A binder for this site on a PadR family transcriptional regulator from Euryarchaeota had to deal with mixed chemistry: basic and acidic side chains, exposed hydrophobic groups, and a loop leading into a helix that begins with small residues. No binding was measured, and all structures and outcomes here are computed predictions.

Target: MRDHKHQGRGFLSFLILWMLRNDKMNGSEITDEMEKRKGRRFSPGTIYPVLKKLKDKGLIIDDEEKRYSLTEKGKKELIIRIDNFFKSFHDLEEMRKYRNDYEQ

Starting antibody Fv: VH: QVQLVQSGAEVKKPGASVKVSCKASGYSFTDILINWMRQAPGQGLEWMGWILTDDGETTYADKFQGRVTFTLDTSISTAYMELSRLRSDDTAVYYCARLPEGKIVTGSEKDIWGQGTLVTVSS VL: DVVMTQSPLSLPVTLGQPASISCRSSQSLLFDKKDNYLHWYLQKPGQSPQLLIYLASNRFSGVPDRFSGSGSGTDFTLKISRVEAEDVGVYYCMQLVAAPRTFGQGTKLEIK

Co-folded model of the target and the binder:
Amino acid sequence: MRDHKHQGRGFLSFLILWMLRNDKMNGSEITDEMEKRKGRRFSPGTIYPVLKKLKDKGLIIDDEEKRYSLTEKGKKELIIRIDNFFKSFHDLEEMRKYRNDYEQ
Amino acid sequence: QVQLVQSGAEVKKPGASVKVSCKASGYSFTDILINWMRQAPGQGLEWMGWILTDDGETTYADKFQGRVTFTLDTSISTAYMELSRLRSDDTAVYYCARLPEGKIVTGSEKDIWGQGTLVTVSS
Amino acid sequence: DVVMTQSPLSLPVTLGQPASISCRSSQSLLFDKKDNYLHWYLQKPGQSPQLLIYLASNRFSGVPDRFSGSGSGTDFTLKISRVEAEDVGVYYCMQLVAAPRTFGQGTKLEIK
Repeated sequence: MRDHKHQGRGFLSFLILWMLRNDKMNGSEITDEMEKRKGRRFSPGTIYPVLKKLKDKGLIIDDEEKRYSLTEKGKKELIIRIDNFFKSFHDLEEMRKYRNDYEQ
Repeated sequence: QVQLVQSGAEVKKPGASVKVSCKASGYSFTDILINWMRQAPGQGLEWMGWILTDDGETTYADKFQGRVTFTLDTSISTAYMELSRLRSDDTAVYYCARLPEGKIVTGSEKDIWGQGTLVTVSS
Repeated sequence: DVVMTQSPLSLPVTLGQPASISCRSSQSLLFDKKDNYLHWYLQKPGQSPQLLIYLASNRFSGVPDRFSGSGSGTDFTLKISRVEAEDVGVYYCMQLVAAPRTFGQGTKLEIK
């Protein structure tokens, strides 16, 4: 399979959908949380185009205060991406053990 | 450390397409925002867009929308920029680059530019 | 699009003297009342651009301390306290608060 997109770490759109699972967040809050998760900060000129694409796909909506939330389509998409993630990473516990043994 | 090595100079006729490669070496080719810029002879820098190596998400400057395509081949850590329907004013040096996005996180922020690829469009 | 305007476009400087380059943006580059999303680059003759200052005022690793950046909102300045021969080239400001990312026109610094 020569797909340029794969399940796994660092998907910006996946992480944004996950962040919005329970709460509304504005662009600044999303940027801050993305930095915590990625270990580096993305500029607004990078994050907002991703938000726009998700909105154009009908996966998220914003309100008058520019706080984003998942649509029903977005919730379904999030579940699909979670399922694909765990399908790919069915052996997370072995991965954790391998990493811990390396530090020995 | 990451290096970006671009393909060699190209001479094209108006109406043709060009595809410039940008090969990364060093650490991982994941989670990198690859920017594309160009610089016409004697002129300033112009941003064309970016591609994220994680999932191939792209943003194109409106000026190039419909003519430019960024792609990846992750198996060889390479990004590509293809510009179609070339005209003489597309003559420029094309750069790929990894640029800092925000706050310094120790060891994570990089400023790495490819060496540039001259594309000459002439009849 | 955010328009970036540099001044001057040509800057002849006597070796050892200070230099100052202005960059103005059509929109504020300050995001979240915290950081100004502006970078300064130098392109030496025959080379790719290289980063000097990120987020308006932070010197990038390996950049000499004679380079400094200041400003906020829409007005920014790059200063060189004592110009050296290796400082010759074209200086660009770039904003990354919005897409598309945009550059100033460039300031060509020459030794006179």

Antibody residues are marked HC (heavy chain) or LC (light chain) and numbered sequentially along each chain; unmarked residues are the target's. Each mutant was built on, and compared with, the best design so far, called the reference.

The first mutant changed HC valine 105, which grazed Gly39, to glutamine. The substitution was predicted to be neutral and was not kept. Glutamine made only marginal contact with Glu35 and Gly39, probably too little to matter.

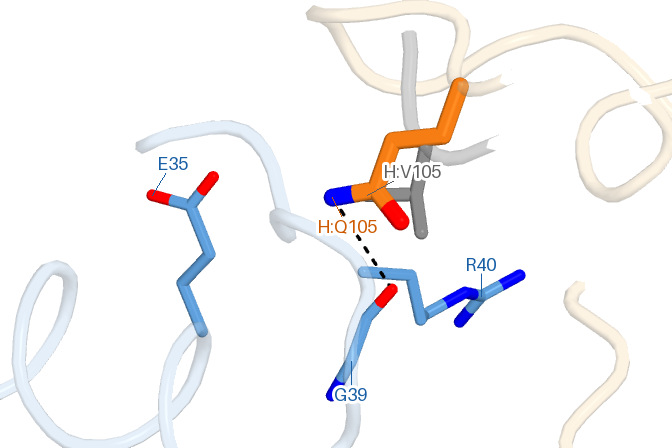
HC valine 105 to glutamine near Glu35, Gly39 and Arg40, with the old side chain gray, the new one orange and target residues blue. Only one of the repeated predictions is pictured each time, with dashes for its possible hydrogen bonds; the text counts only contacts that most of the models share.

Next, HC aspartate 55 to tyrosine was paired with LC valine 97 to asparagine. The aspartate lay against Phe11, and the valine shared a backbone hydrogen bond with Gly45. Computed binding went up, and this became the reference. Tyrosine stayed against Phe11, asparagine only brushed Pro44 and Gly45, and HC Glu57 gained hydrogen bonds to the backbone of Leu12 and Ser13. An aromatic ring plausibly suited Phe11 better than a carboxylate, though neither substitution was tested alone.

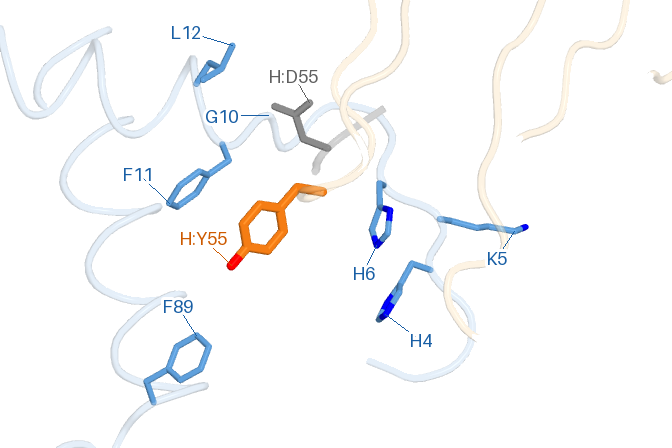
HC aspartate 55 to tyrosine, with Gly10, Phe11, Leu12 and Phe89 among its neighbors.

HC leucine 52 to aspartate came with LC tyrosine 37 to serine. The leucine rested on Leu12, while the tyrosine hydrogen-bonded to Arg41 and covered Ser43 and Pro44. This mutant was expected to be a much weaker binder and was dropped. Only faint contacts with Leu12 and Pro44 remained at these positions. Lost packing and a charge beside a hydrophobic residue probably outweighed a new salt bridge from HC Glu57 to Lys53.

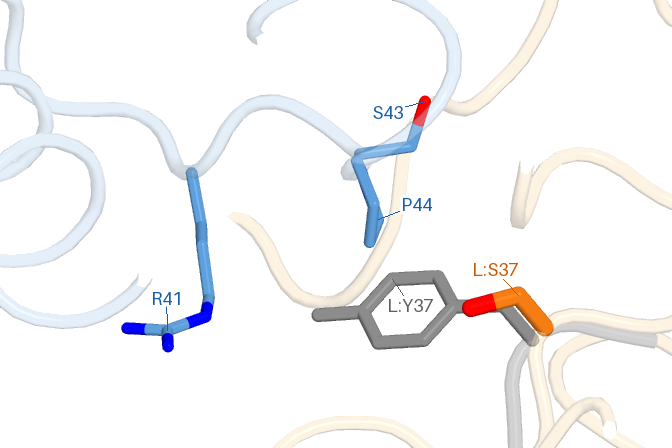
LC tyrosine 37 to serine beside Arg41, Ser43 and Pro44.

Another mutant changed HC leucine 52, the neighbor of Leu12, to tryptophan, and LC leucine 96 to isoleucine. The latter leucine touched Ser43 and hydrogen-bonded through its backbone to Ser43 and Gly45. Computed binding fell, so the reference stood. Isoleucine kept those contacts; tryptophan reached Arg40 and Phe42 as well as Leu12, but HC Asp54 lost its salt bridge to Lys38. The large ring may have crowded its surroundings.

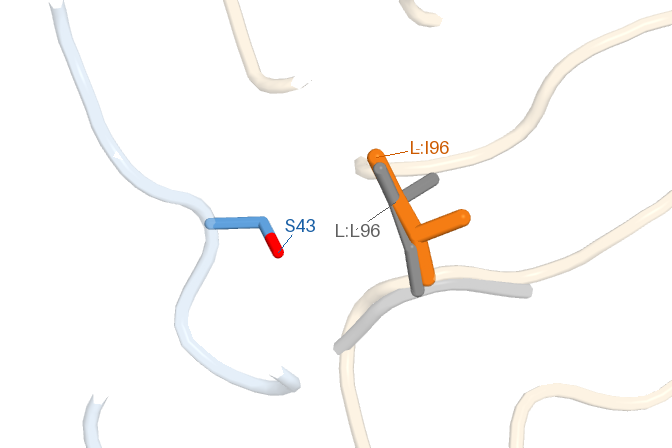
LC leucine 96 to isoleucine next to Ser43.

HC valine 105, now without a stable target contact, was changed to isoleucine. Predicted binding hardly moved, and valine stayed. Isoleucine only skimmed Glu35, apparently too distant for useful packing.

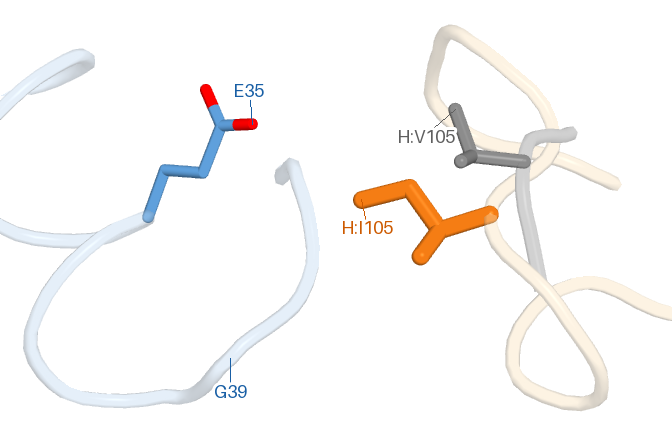
HC valine 105 to isoleucine near Glu35 and Gly39.

LC leucine 96 to isoleucine was then tried alone, at its contact with Ser43 and Gly45. It was predicted to be neutral and was not adopted. The contacts were unchanged, which pointed to tryptophan as the likely liability in the earlier pair.

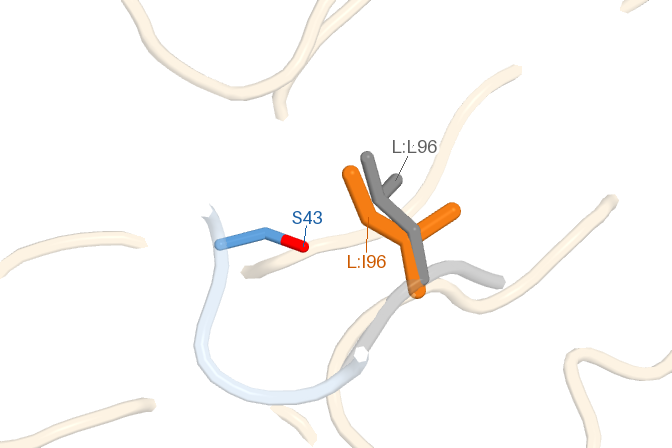
LC leucine 96 to isoleucine, shown with Ser43.

HC proline 100, which had no persistent contact with the target, was changed to leucine. The model made this mutant more likely to bind, and it became the reference. Leucine made no lasting contact either, but HC Lys103 gained a salt bridge to Glu35, despite approaching the like-charged Arg41, and HC Val105 settled against Glu35. Removing proline's backbone constraint may have let the loop rearrange.

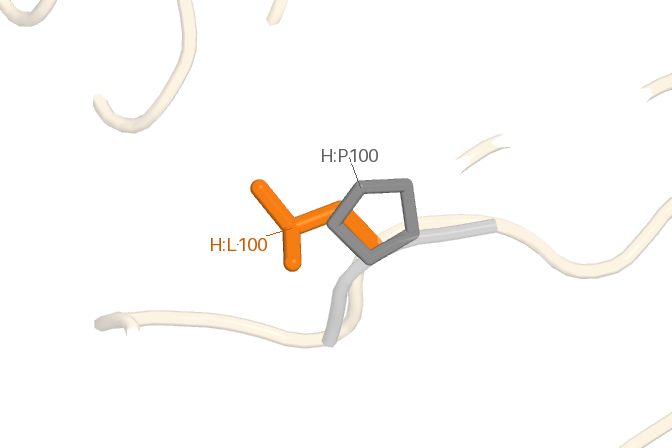
HC proline 100 to leucine, with no target residue close enough to draw.

HC lysine 103 to asparagine was combined with LC tyrosine 37 to phenylalanine. The lysine paired with Glu35 and lay along Arg41, to which the tyrosine hydrogen-bonded. The pair was predicted to be deleterious and was discarded. Asparagine lost contact with the target, and HC Val105 came away from Glu35 and Arg40. Phenylalanine still covered Ser43 and Pro44 but lacked the hydroxyl for Arg41. Either polar loss could have contributed.

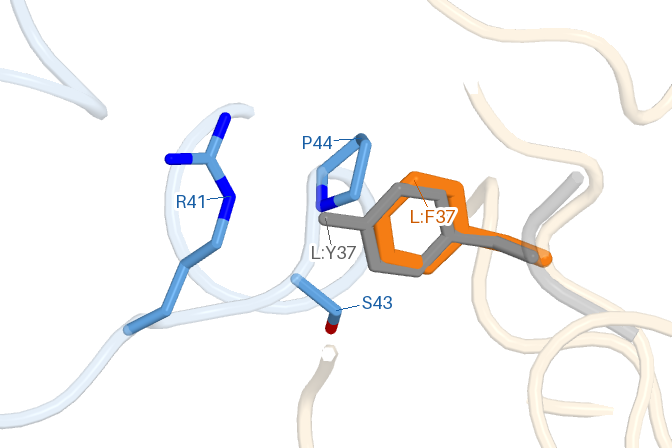
LC tyrosine 37 to phenylalanine beside Arg41, Ser43 and Pro44.

HC aspartate 31 to threonine accompanied LC leucine 96 to lysine. The aspartate formed salt bridges with Lys38 and Arg40, and the leucine sat against Ser43. Computed binding dropped sharply, and neither was kept. Both positions retained their backbone hydrogen bonds, but the salt bridges and Ser43 packing vanished, and HC Glu57 and HC Val105 also lost contacts. Removing an acid while adding a base probably suited this basic stretch poorly.

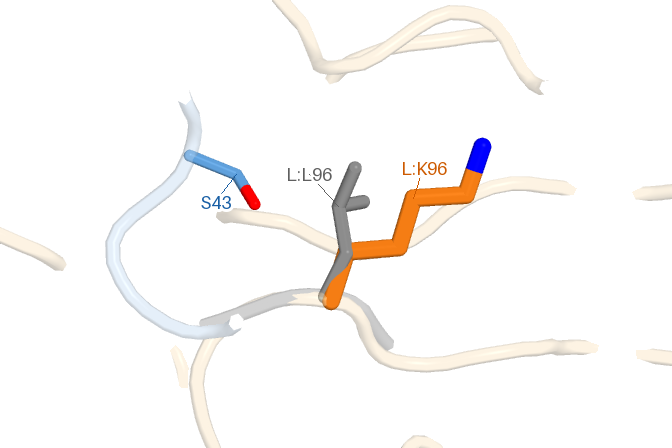
LC leucine 96 to lysine next to Ser43.

HC aspartate 31, the partner of Lys38 and Arg40, was next changed to asparagine alone. Expected binding was about the same, and aspartate remained. Asparagine hydrogen-bonded to the side chain and backbone of Lys38, lay against Arg40 and kept the backbone bond to it. These contacts apparently made up for the salt bridges.

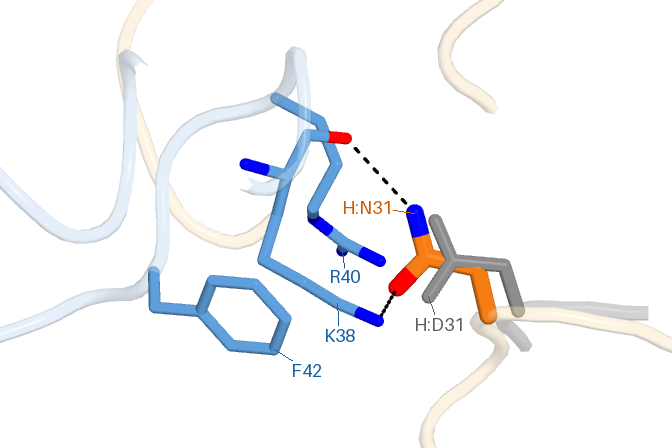
HC aspartate 31 to asparagine among Lys38, Arg40 and Phe42.

HC tyrosine 55 to phenylalanine was tested with LC alanine 98 to asparagine. The tyrosine leaned on Phe11, and the alanine grazed Gly45. Computed binding held level, leaving the reference in place. Both contacts persisted, and LC Asn97 gained a backbone hydrogen bond with Gly45. The tyrosine hydroxyl seemed dispensable here.

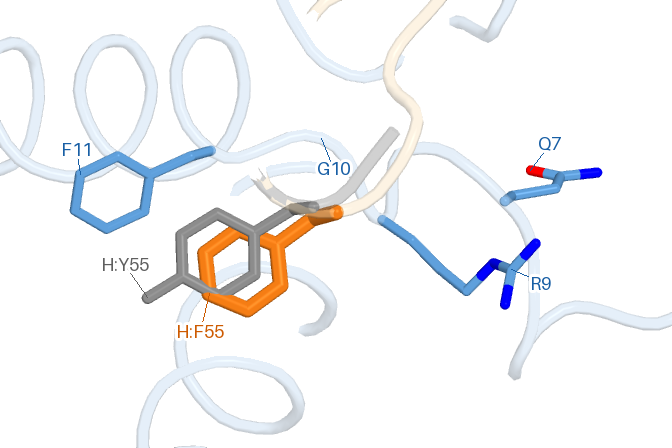
HC tyrosine 55 to phenylalanine near Gln7, Arg9, Gly10 and Phe11.

HC valine 105 to isoleucine returned alongside LC arginine 101 to lysine. The valine now rested against Glu35 and Arg40, and the arginine hydrogen-bonded to Thr46. This mutant was expected to be a stronger binder and became the reference. The partners were unchanged, so contacts did not explain the gain. Isoleucine, neutral earlier, may have fitted better once the loop lay against the target, but lysine could equally have been responsible.

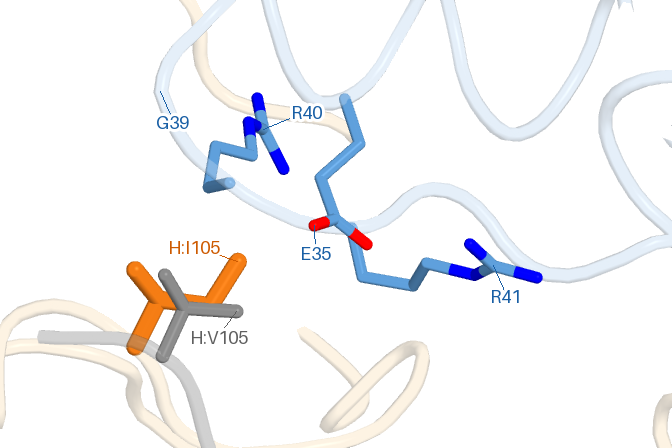
HC valine 105 to isoleucine with Glu35, Gly39, Arg40 and Arg41.

HC leucine 33, which touched Thr46, was changed to phenylalanine. By the model, the mutant was less likely to bind, and leucine stayed. The ring reached Leu12 and Phe42 in addition to Thr46. Those added contacts did not explain the loss, though the space may have been too tight for a rigid ring.

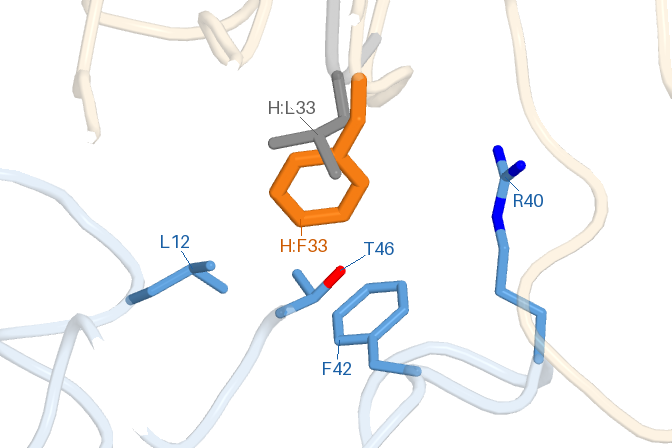
HC leucine 33 to phenylalanine among Leu12, Arg40, Phe42 and Thr46.

HC glutamate 101 to aspartate was paired with LC lysine 101 to threonine. The glutamate lay against Phe42 and hydrogen-bonded to Ser43 and Thr46; the lysine also bonded to Thr46. Computed binding went down, and the pair was set aside. Aspartate preserved the hydrogen bonds, whereas threonine no longer reached the target. That lost bond was a plausible cause, although the shorter acid could not be cleared.

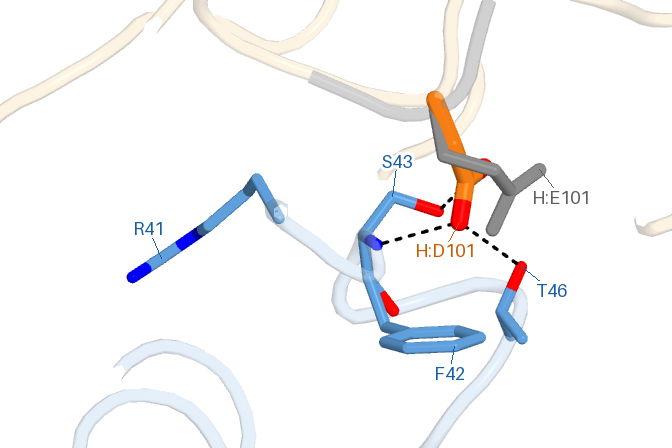
HC glutamate 101 to aspartate beside Arg41, Phe42, Ser43 and Thr46.

LC leucine 96 to phenylalanine came with LC asparagine 97 to tryptophan. The leucine engaged Ser43 and Gly45, while the asparagine brushed Pro44 and Gly45. The result was expected to be a weaker binder and was not kept. Tryptophan met Tyr48 and made a backbone hydrogen bond with Gly45, but phenylalanine lost the backbone bond to Ser43. The added bulk may have displaced the loop.

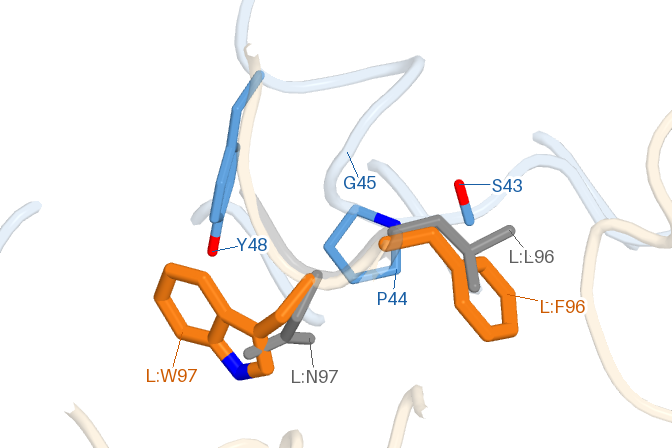
LC leucine 96 to phenylalanine and LC asparagine 97 to tryptophan, with Ser43, Pro44, Gly45 and Tyr48.

HC glycine 102, in slight contact with Arg41, was changed to asparagine. This was predicted to be deleterious, so glycine remained. Asparagine lay along Arg41 and hydrogen-bonded to the Phe42 backbone, but HC Glu101 lost its backbone-to-backbone bond with Ser43, and HC Lys103 and HC Ile105 lost their hold on Glu35. Glycine probably allowed a loop shape that its neighbors needed.

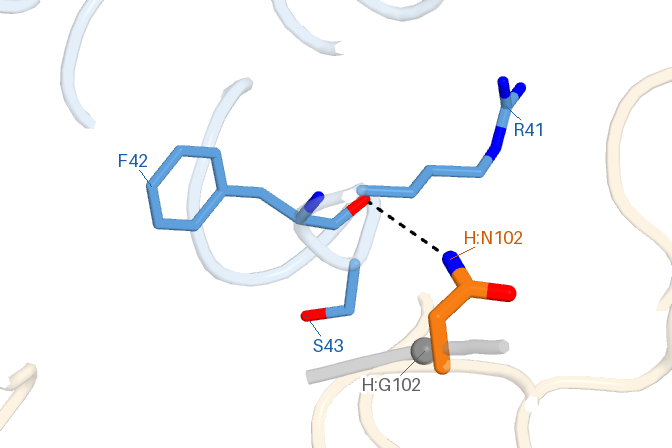
HC glycine 102 to asparagine near Arg41, Phe42 and Ser43.

HC aspartate 31 to threonine was combined with HC isoleucine 105 to alanine. The aspartate bridged Lys38 and Arg40, and the isoleucine lay against Glu35 and Arg40. Computed binding declined, and the reference was retained. Threonine kept only the backbone bond to Arg40, alanine fell short of the target, and HC Lys103 lost its salt bridge. Both substitutions may have loosened the grip on this charged patch.

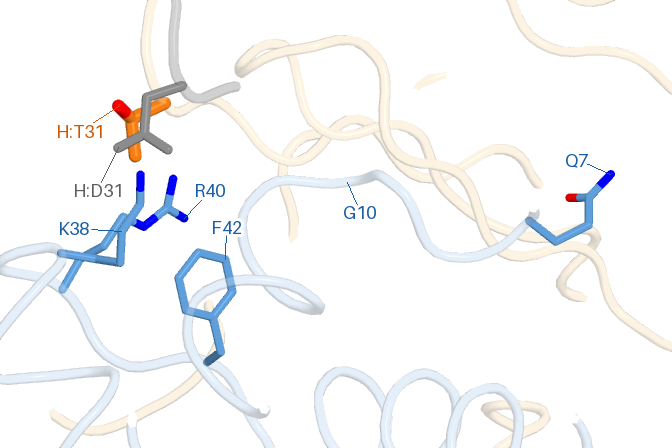
HC aspartate 31 to threonine, with Lys38, Arg40 and Phe42 among its neighbors.

The best design overall carried HC Tyr55, HC Leu100, HC Ile105, LC Asn97 and LC Lys101. It was predicted to be a far stronger binder than the start, with a confidently modelled interface.

Final Fv: VH: QVQLVQSGAEVKKPGASVKVSCKASGYSFTDILINWMRQAPGQGLEWMGWILTDYGETTYADKFQGRVTFTLDTSISTAYMELSRLRSDDTAVYYCARLLEGKIITGSEKDIWGQGTLVTVSS VL: DVVMTQSPLSLPVTLGQPASISCRSSQSLLFDKKDNYLHWYLQKPGQSPQLLIYLASNRFSGVPDRFSGSGSGTDFTLKISRVEAEDVGVYYCMQLNAAPKTFGQGTKLEIK

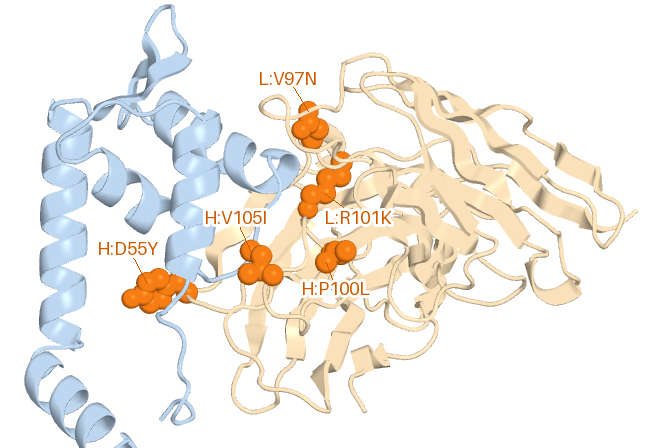
The final complex, with the target pale blue, the binder pale orange and side chains that differ from the start as orange spheres.

The predictions favored a hydrogen-bonded core around Ser43, Gly45 and Thr46, supplied by HC Glu101, a long basic donor at LC 101 and the backbone of an aliphatic residue at LC 96. LC Phe31 and LC Tyr37 covered Pro44, with the tyrosine also bonding to Arg41. Near Phe11 and Leu12, the preferred designs had an aromatic ring at HC 55, leucine at HC 52 and HC Glu57 bonded to the target backbone. The charged patch suited aspartate or asparagine at HC 31, lysine at HC 103 and a branched hydrophobic residue at HC 105, with HC Leu100 and HC Gly102 apparently shaping the loop.

The predictions disfavored mutants with aromatic bulk at HC 33, HC 52 or LC 96, a charge at HC 52 or LC 96, or side chains unable to reach their polar partners, although much of that evidence came from paired substitutions. Extra contacts were a poor guide, especially when they came at the cost of existing hydrogen bonds and salt bridges.